# Recognizing a helix and a strand on a cyanobacterial aldolase

A protein surface that mixes charged, polar and hydrophobic groups poses a problem of compensation: a binder must cover the hydrophobic atoms while replacing the water it strips from the polar ones. Here that surface was formed by helical and strand segments of ketohydroxyglutarate aldolase from Cyanobacteriota, and the binder was an antibody Fv.

Target sequence, possibly a single domain of the enzyme: MSKVNLSISVDENHMNKILEVADNLHSAGMNVQQVLDKLGILTGSCDLDKVETLSRVEGVSHVELSREYQLEPPESDIQ

Starting design: VH: QITLKESGPTLVKPTQTLTLTCTFSGFSVNTSGVMNSWIRQPPGKALEWLALILNGGAKVNNPSLKSRLTVTKDTSKNQVVLTMTNMDPVDTATYYCARYEGGIGFDYWGQGTLVTVSS VL: DIQMTQSPSSLSTSVGDRVTITCRASQGIGDDLAWYQQKPGKAPKLLIYEASTLASGVASRFSGSGSGTDFTFTISSLQPEDVATYFCQQGFNTSYTFGQGTKLEIK

A model of the two together, with the target as the first chain:
Amino acid sequence: MSKVNLSISVDENHMNKILEVADNLHSAGMNVQQVLDKLGILTGSCDLDKVETLSRVEGVSHVELSREYQLEPPESDIQ
Amino acid sequence: QITLKESGPTLVKPTQTLTLTCTFSGFSVNTSGVMNSWIRQPPGKALEWLALILNGGAKVNNPSLKSRLTVTKDTSKNQVVLTMTNMDPVDTATYYCARYEGGIGFDYWGQGTLVTVSS
Amino acid sequence: DIQMTQSPSSLSTSVGDRVTITCRASQGIGDDLAWYQQKPGKAPKLLIYEASTLASGVASRFSGSGSGTDFTFTISSLQPEDVATYFCQQGFNTSYTFGQGTKLEIK
Repeated sequence: MSKVNLSISVDENHMNKILEVADNLHSAGMNVQQVLDKLGILTGSCDLDKVETLSRVEGVSHVELSREYQLEPPESDIQ
Repeated sequence: QITLKESGPTLVKPTQTLTLTCTFSGFSVNTSGVMNSWIRQPPGKALEWLALILNGGAKVNNPSLKSRLTVTKDTSKNQVVLTMTNMDPVDTATYYCARYEGGIGFDYWGQGTLVTVSS
Repeated sequence: DIQMTQSPSSLSTSVGDRVTITCRASQGIGDDLAWYQQKPGKAPKLLIYEASTLASGVASRFSGSGSGTDFTFTISSLQPEDVATYFCQQGFNTSYTFGQGTKLEIK
């Protein structure tokens, strides 16, 4: 329901495996939007209740959230 | 030998949905460390990256087109599929599938397919 | 969004001449720059990645240099088969922006 934007830092030992980390984050509920290969950063969004799970994915060293969040238009829709 | 081949319609009417398929040979769509991507080129203009999908299903869309694009993968047919909604004449372009190898770039390309959008 | 600006937009020169094409990024991209060759009616071919590394099977007359925002592509001695459009592409982020291209012709 509540969506948050986030940036994920990849640890030193997984810098050369960032695409594998991205796939694992996707499987854990992240909508991956950018892969910043040279910086070791992945950006995207997820449901708020997935943030802790994402932080435990192998290769993740830090998760930073945006204070902004996305809401579904109410049923549109929507509110 | 790695080859990529685009297939799909060459003529689409405005507002219709385009579906293009990229078939891989000599390479699995599930290979780690690479991304399967779609890129287009309007006649006489620059290449524009559209979308990609990783082996585990993670997807990234060009943000300027994100609401119009869906990319999926069919591992049983070794294919990646692009769907693009609400086509307009400005979307007339040659559409390529390409493999992006991490740390390198778009090292393998299909031959491309010209899609014309006109009434 | 990272903009890639190439110069010149077109170039006409003679076989054997040295060719230089530049690409400027609107922000620093480290060395995450690739150069492609595209002949009419054909898909692009990767020539150079990481600003200066020659792709497999690419002739040694092609080279690249630069880092940060300013990049240079060079053909040391132009050959007839090098007539094509050349363009750069940033791989720093997943917008993968391409330059507008430089059309190279022989006088």

All structures and binding effects below were computed rather than measured, and are best read as plausible estimates. The prefixes H: and L: mark the antibody's heavy and light chains, while unprefixed residues, such as L19 and H26, belong to the target. Numbering is sequential along each chain and follows no antibody convention. Each candidate was a single edit of the best design so far and was compared with it.

## V to I at position H:60

Predicted affinity rose when H:V60, in CDR-H2, became isoleucine, and the edit was kept. The starting design could not be placed reliably on the target, whereas H:I60 rested against V32 and Q33 of the strand. The extra methylene may have improved the fit there.

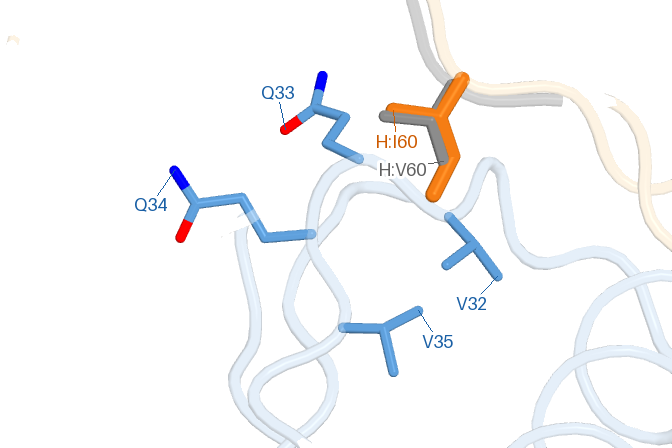
The V to I edit at H:60 is shown beside V32 to V35, with the old side chain gray, the new one orange and target residues blue. Dashes in these pictures mark polar contacts in a single prediction; the text counts only contacts that most of the models share.

## G to Q at position H:56

Glutamine in place of H:G56, also in CDR-H2, left predicted affinity about the same and was not adopted. It preserved the backbone hydrogen bond to D23, packed against that residue and formed hydrogen bonds with N24 and S27. Such polar contacts may only have repaid the cost of displacing water.

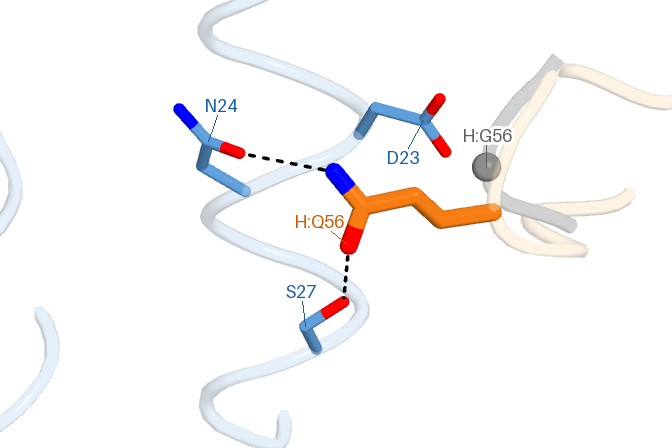
The G to Q edit at H:56 is shown with D23, N24 and S27.

## G to Q at position H:57

The same edit at H:G57 was predicted to weaken binding and was dropped. The glycine had only grazed D23 and H26, yet with glutamine the binding arrangement became uncertain. Glycine permits backbone angles that other residues resist, and the loop may have needed them.

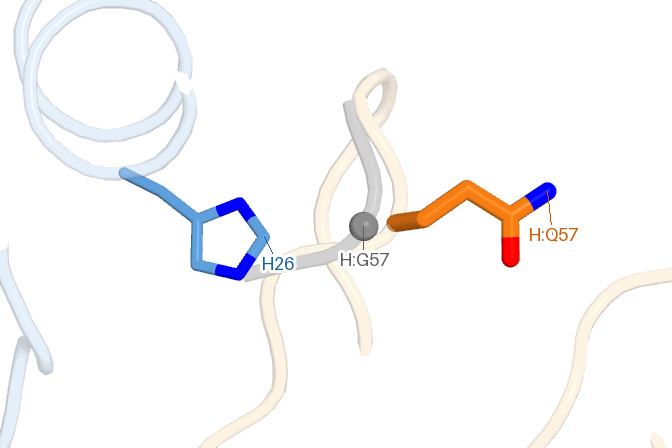
The G to Q edit at H:57 is shown near H26.

## T to Q at position L:94

The candidate with glutamine at L:94, in CDR-L3, underperformed greatly in silico, so threonine stayed. L:T94 had hydrogen-bonded to the backbone of Q33 and lain against Q34 and V35. No dependable complex emerged with glutamine, whose polar group perhaps extended too far for so close an approach to the strand.

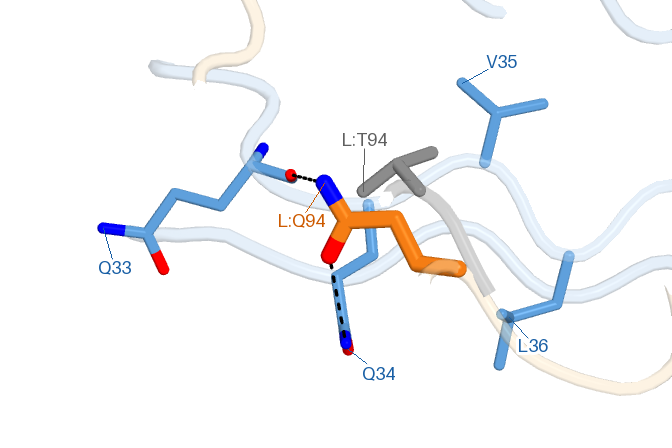
The T to Q edit at L:94 appears alongside Q33 to L36.

## L to H at position H:54

Histidine at H:54, in CDR-H2, was strongly disfavored by the calculation and discarded. Leucine had packed against D23 on the helix, while the edited antibody had no well-defined placement. A rigid, polar ring was presumably a poor substitute for the aliphatic side chain.

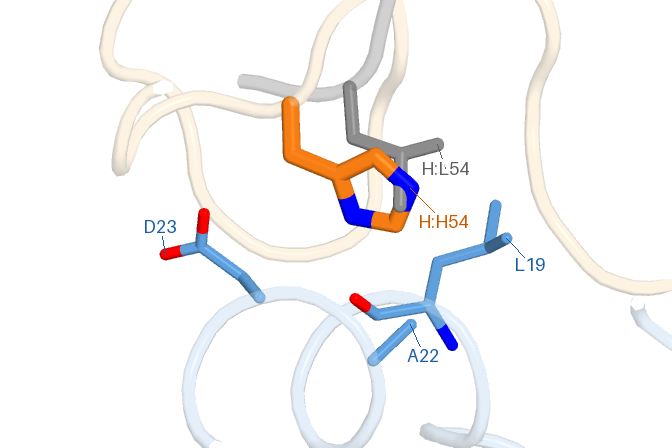
The L to H edit at H:54 is shown with L19, A22 and D23.

## S to T at position H:32

Changing H:S32 in CDR-H1 to threonine made little difference to predicted binding, and serine was retained. Its packing and hydrogen bond with E20 gave way to a glancing contact, which suggested that this interaction contributed little.

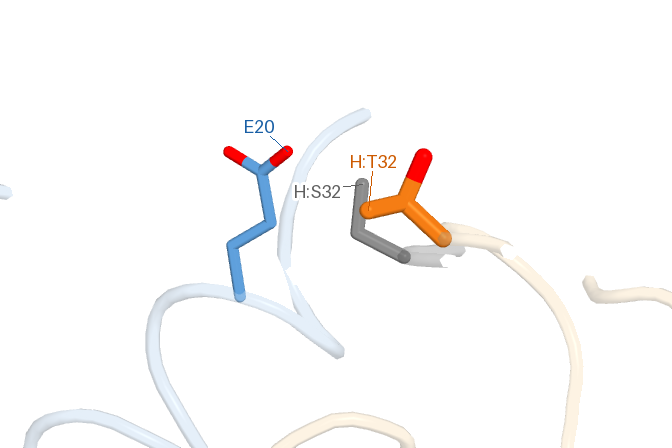
The S to T edit at H:32 is shown beside E20.

## N to A at position H:55

Alanine in place of H:N55 was expected to enhance affinity and joined H:I60 in the best design so far. Asparagine had scarcely reached D23, but the alanine backbone hydrogen-bonded to it, as now did the backbone of H:A58. The smaller side chain probably let CDR-H2 settle around the aspartate.

Contacts shifted elsewhere too. L:T94 moved its hydrogen bond from the backbone of Q33 to that of V35, stopped packing against V35, and bonded to Q34 through its own backbone. H:S32 lost its bond to E20.

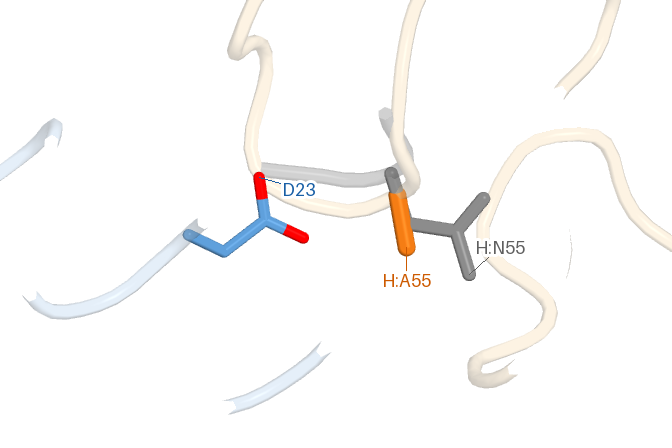
The N to A edit at H:55 is shown beside D23.

## I to L at position H:60

Predicted affinity fell when H:I60 became leucine, so isoleucine remained. Leucine touched Q34 as well as V32 and Q33, but L:T94 reverted to its earlier contacts with the strand. Since the two side chains are isomers, shape seemed to matter here beyond size alone.

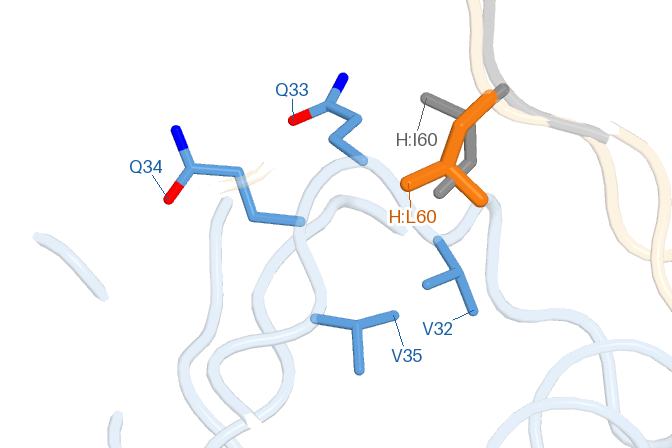
The I to L edit at H:60 appears alongside V32 to V35.

## G to L at position H:33

Leucine at H:33, in CDR-H1, performed about as well as glycine in silico and was not carried forward. A faint contact with L19 was replaced by packing against K17 and E20, and H:S32 regained its bond to E20. Meanwhile L:T94 lost its packing and hydrogen bond with Q34, so gains and losses may have cancelled.

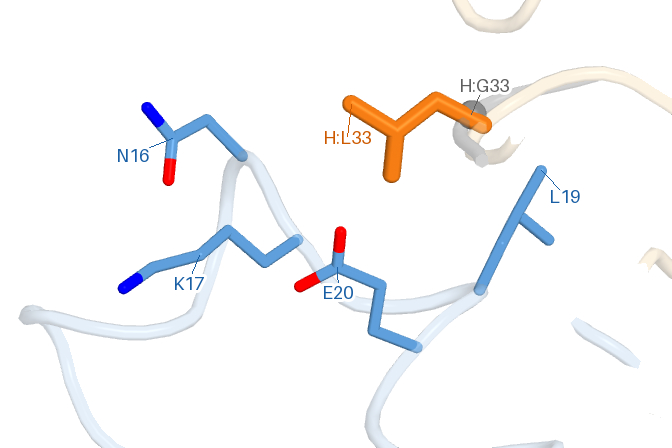
The G to L edit at H:33 is shown with N16, K17, L19 and E20.

## G to H at position H:56

Replacing H:G56 with histidine was expected to reduce affinity, and the candidate was set aside. The backbone bond to D23 survived and packing against D23 was added, so the contacts did not explain the decline.

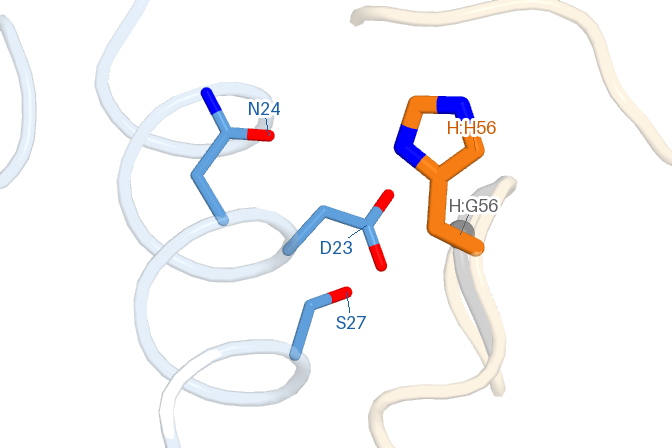
The G to H edit at H:56 is shown with D23, N24 and S27.

## L to R at position H:54

With arginine at H:54, predicted affinity fell sharply, and leucine again stayed. H:L54 by now lay against both L19 and D23, whereas the arginine candidate could not be positioned with confidence. Despite the acidic residues nearby, this result and the histidine one pointed to a need for nonpolar packing.

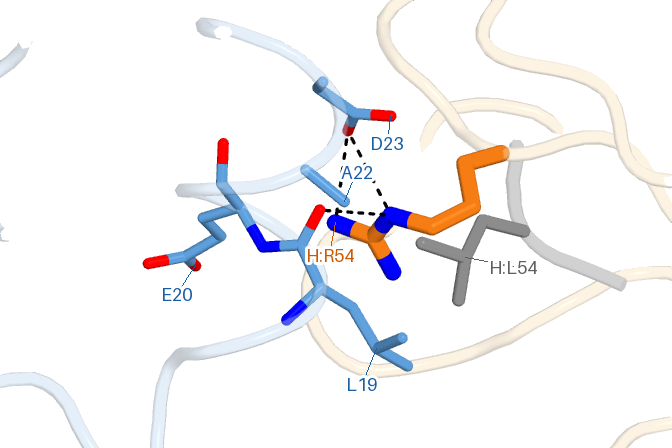
The L to R edit at H:54 appears among L19, E20, A22 and D23.

## G to K at position H:56

Lysine at H:56 was neither favored nor disfavored by the calculation, and glycine was kept. Like glutamine, it maintained the backbone bond to D23, packed against that residue and hydrogen-bonded to N24. Elsewhere, the L:T94 backbone lost its bond to Q34. Long, flexible side chains appeared to be tolerated here without net benefit.

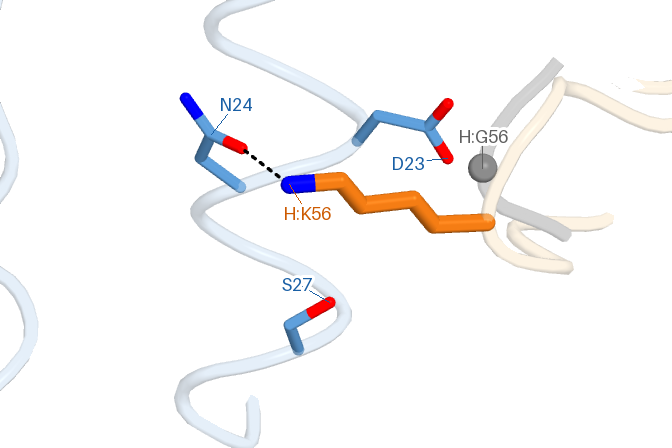
The G to K edit at H:56 is shown with D23, N24 and S27.

## A to I at position H:55

Isoleucine at H:55 was predicted to weaken binding severely and was rejected. Alanine's backbone bond to D23 gave way to a marginal contact. L:T94 lost its bond to Q34 while recovering its older contacts with Q33 and V35. Branching close to the backbone may have held CDR-H2 away from the aspartate.

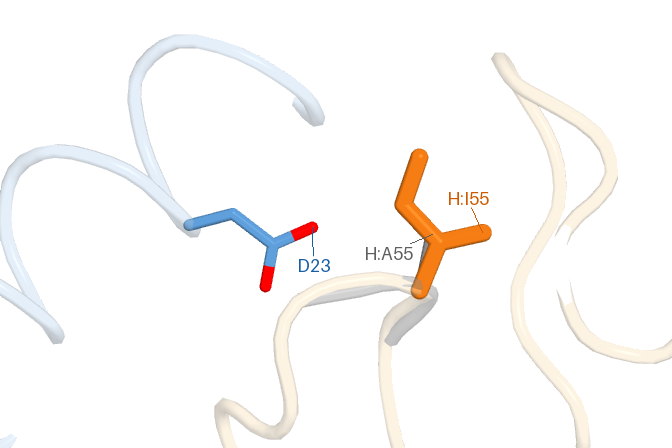
The A to I edit at H:55 is shown beside D23.

## A to F at position H:55

The candidate with phenylalanine at H:55 underperformed in silico, leaving alanine in place. The new residue packed against L19 and E20, H:S32 bonded to E20, and L:T94 regained packing with V35, but the backbone bond from H:55 to D23 was gone. The added contacts may explain why the penalty was milder than with isoleucine.

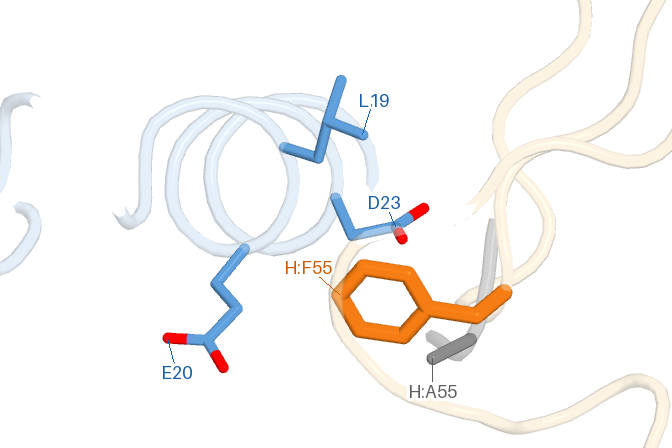
The A to F edit at H:55 is shown with L19, E20 and D23.

## G to N at position H:56

Asparagine at H:56 was disfavored by the calculation and not adopted. It kept glycine's bond to D23, packed against that residue, and added hydrogen bonds to the D23 backbone and to S27. However, H:G57 and H:A58 lost their backbone bonds to D23, which suggested that the local gains had cost the loop its wider grip.

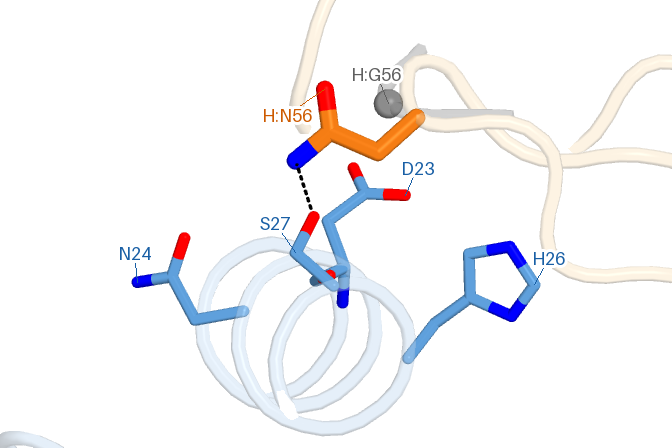
The G to N edit at H:56 appears among D23, N24, H26 and S27.

## M to R at position H:35

Arginine in place of H:M35, in CDR-H1, was predicted to strengthen binding greatly and was carried forward with H:A55 and H:I60. It preserved methionine's packing against L19 and added a salt bridge to D37. Elsewhere, H:S32 bonded to E20 and L:D32 formed a salt bridge with K38. Arginine probably suited this spot because it combines a hydrocarbon stem with a charged tip, serving both a hydrophobic and an acidic neighbor.

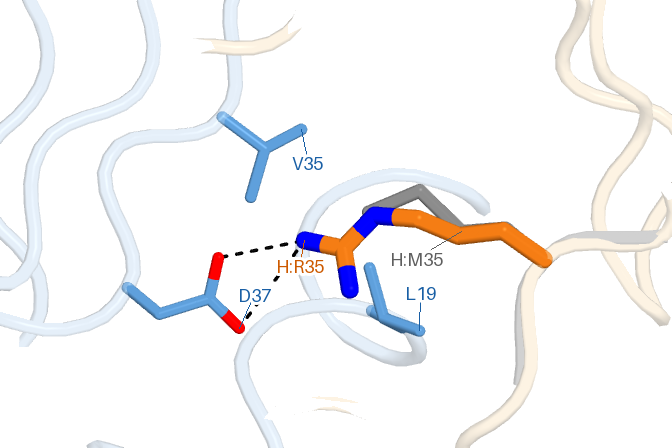
The M to R edit at H:35 is shown with L19, V35 and D37.

## I to V at position H:60

Predicted affinity fell steeply when H:I60 was returned to valine, and isoleucine was retained. Valine still lay against V32 and Q33, although H:S32 lost its bond to E20. That bond had seemed dispensable earlier, so the contacts did not account for the size of the effect. Its direction agreed with the first candidate.

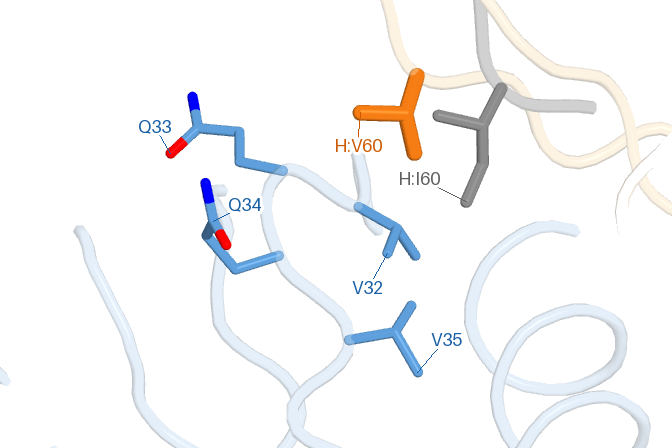
The I to V edit at H:60 appears alongside V32 to V35.

## D to F at position L:32

Phenylalanine at L:32, in CDR-L1, was expected to reduce affinity, so aspartate stayed. Packing against K38 persisted, but the salt bridge disappeared, as did the bond between H:S32 and E20. Contact with the lysine was apparently worth more when it included an opposite charge.

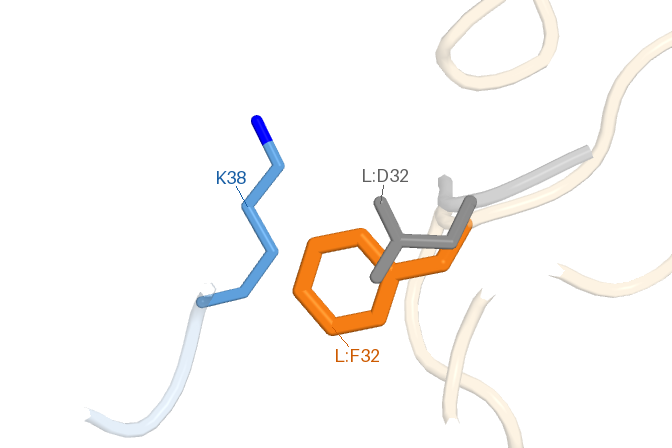
The D to F edit at L:32 is shown beside K38.

## The final design and the preferences of the site

The best design overall carried M to R at position H:35, N to A at position H:55 and V to I at position H:60. It far outperformed the starting design in silico, and its interface was modelled with confidence.

Final design: VH: QITLKESGPTLVKPTQTLTLTCTFSGFSVNTSGVRNSWIRQPPGKALEWLALILAGGAKINNPSLKSRLTVTKDTSKNQVVLTMTNMDPVDTATYYCARYEGGIGFDYWGQGTLVTVSS VL: DIQMTQSPSSLSTSVGDRVTITCRASQGIGDDLAWYQQKPGKAPKLLIYEASTLASGVASRFSGSGSGTDFTFTISSLQPEDVATYFCQQGFNTSYTFGQGTKLEIK

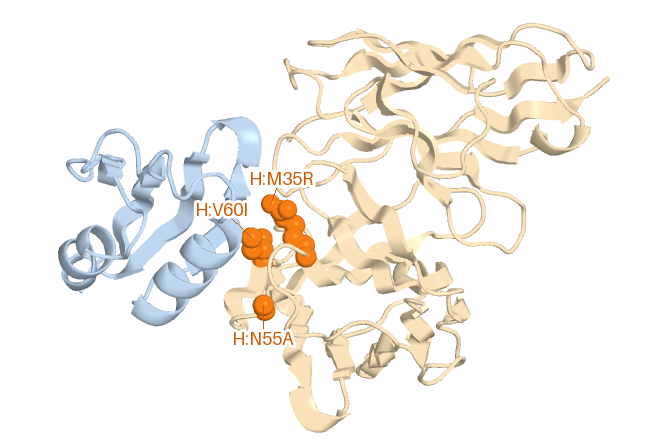
The whole final complex is shown with the target pale blue, the binder pale orange and the side chains that differ from the start as orange spheres.

Along the helix, the predictions favored recognition of D23 by the antibody backbone, which in the final model came from H:G56, H:G57 and H:A58, with H:A58 also resting against H26. They preferred leucine at H:54, against L19 and D23, a small alanine at H:55 and glycine at H:57. Position H:56 accepted glutamine or lysine, but nothing tried there surpassed glycine.

Along the strand, they favored closely fitted, beta-branched side chains: isoleucine at H:60 against V32 and Q33, and threonine at L:94 for hydrogen bonding with Q34 and the V35 backbone. Just beyond it they favored complementary charge, with H:R35 reaching D37 while covering L19, and L:D32 pairing with K38. L:D31 and L:E50 also formed salt bridges with K38, though neither was varied.

The predictions argued against histidine or arginine at H:54, bulk at H:55, histidine or asparagine at H:56, glutamine at H:57 or L:94, phenylalanine in place of the charge at L:32, and even close relatives of isoleucine at H:60. Additional contacts alone were a poor guide to predicted affinity, especially when they displaced backbone hydrogen bonds.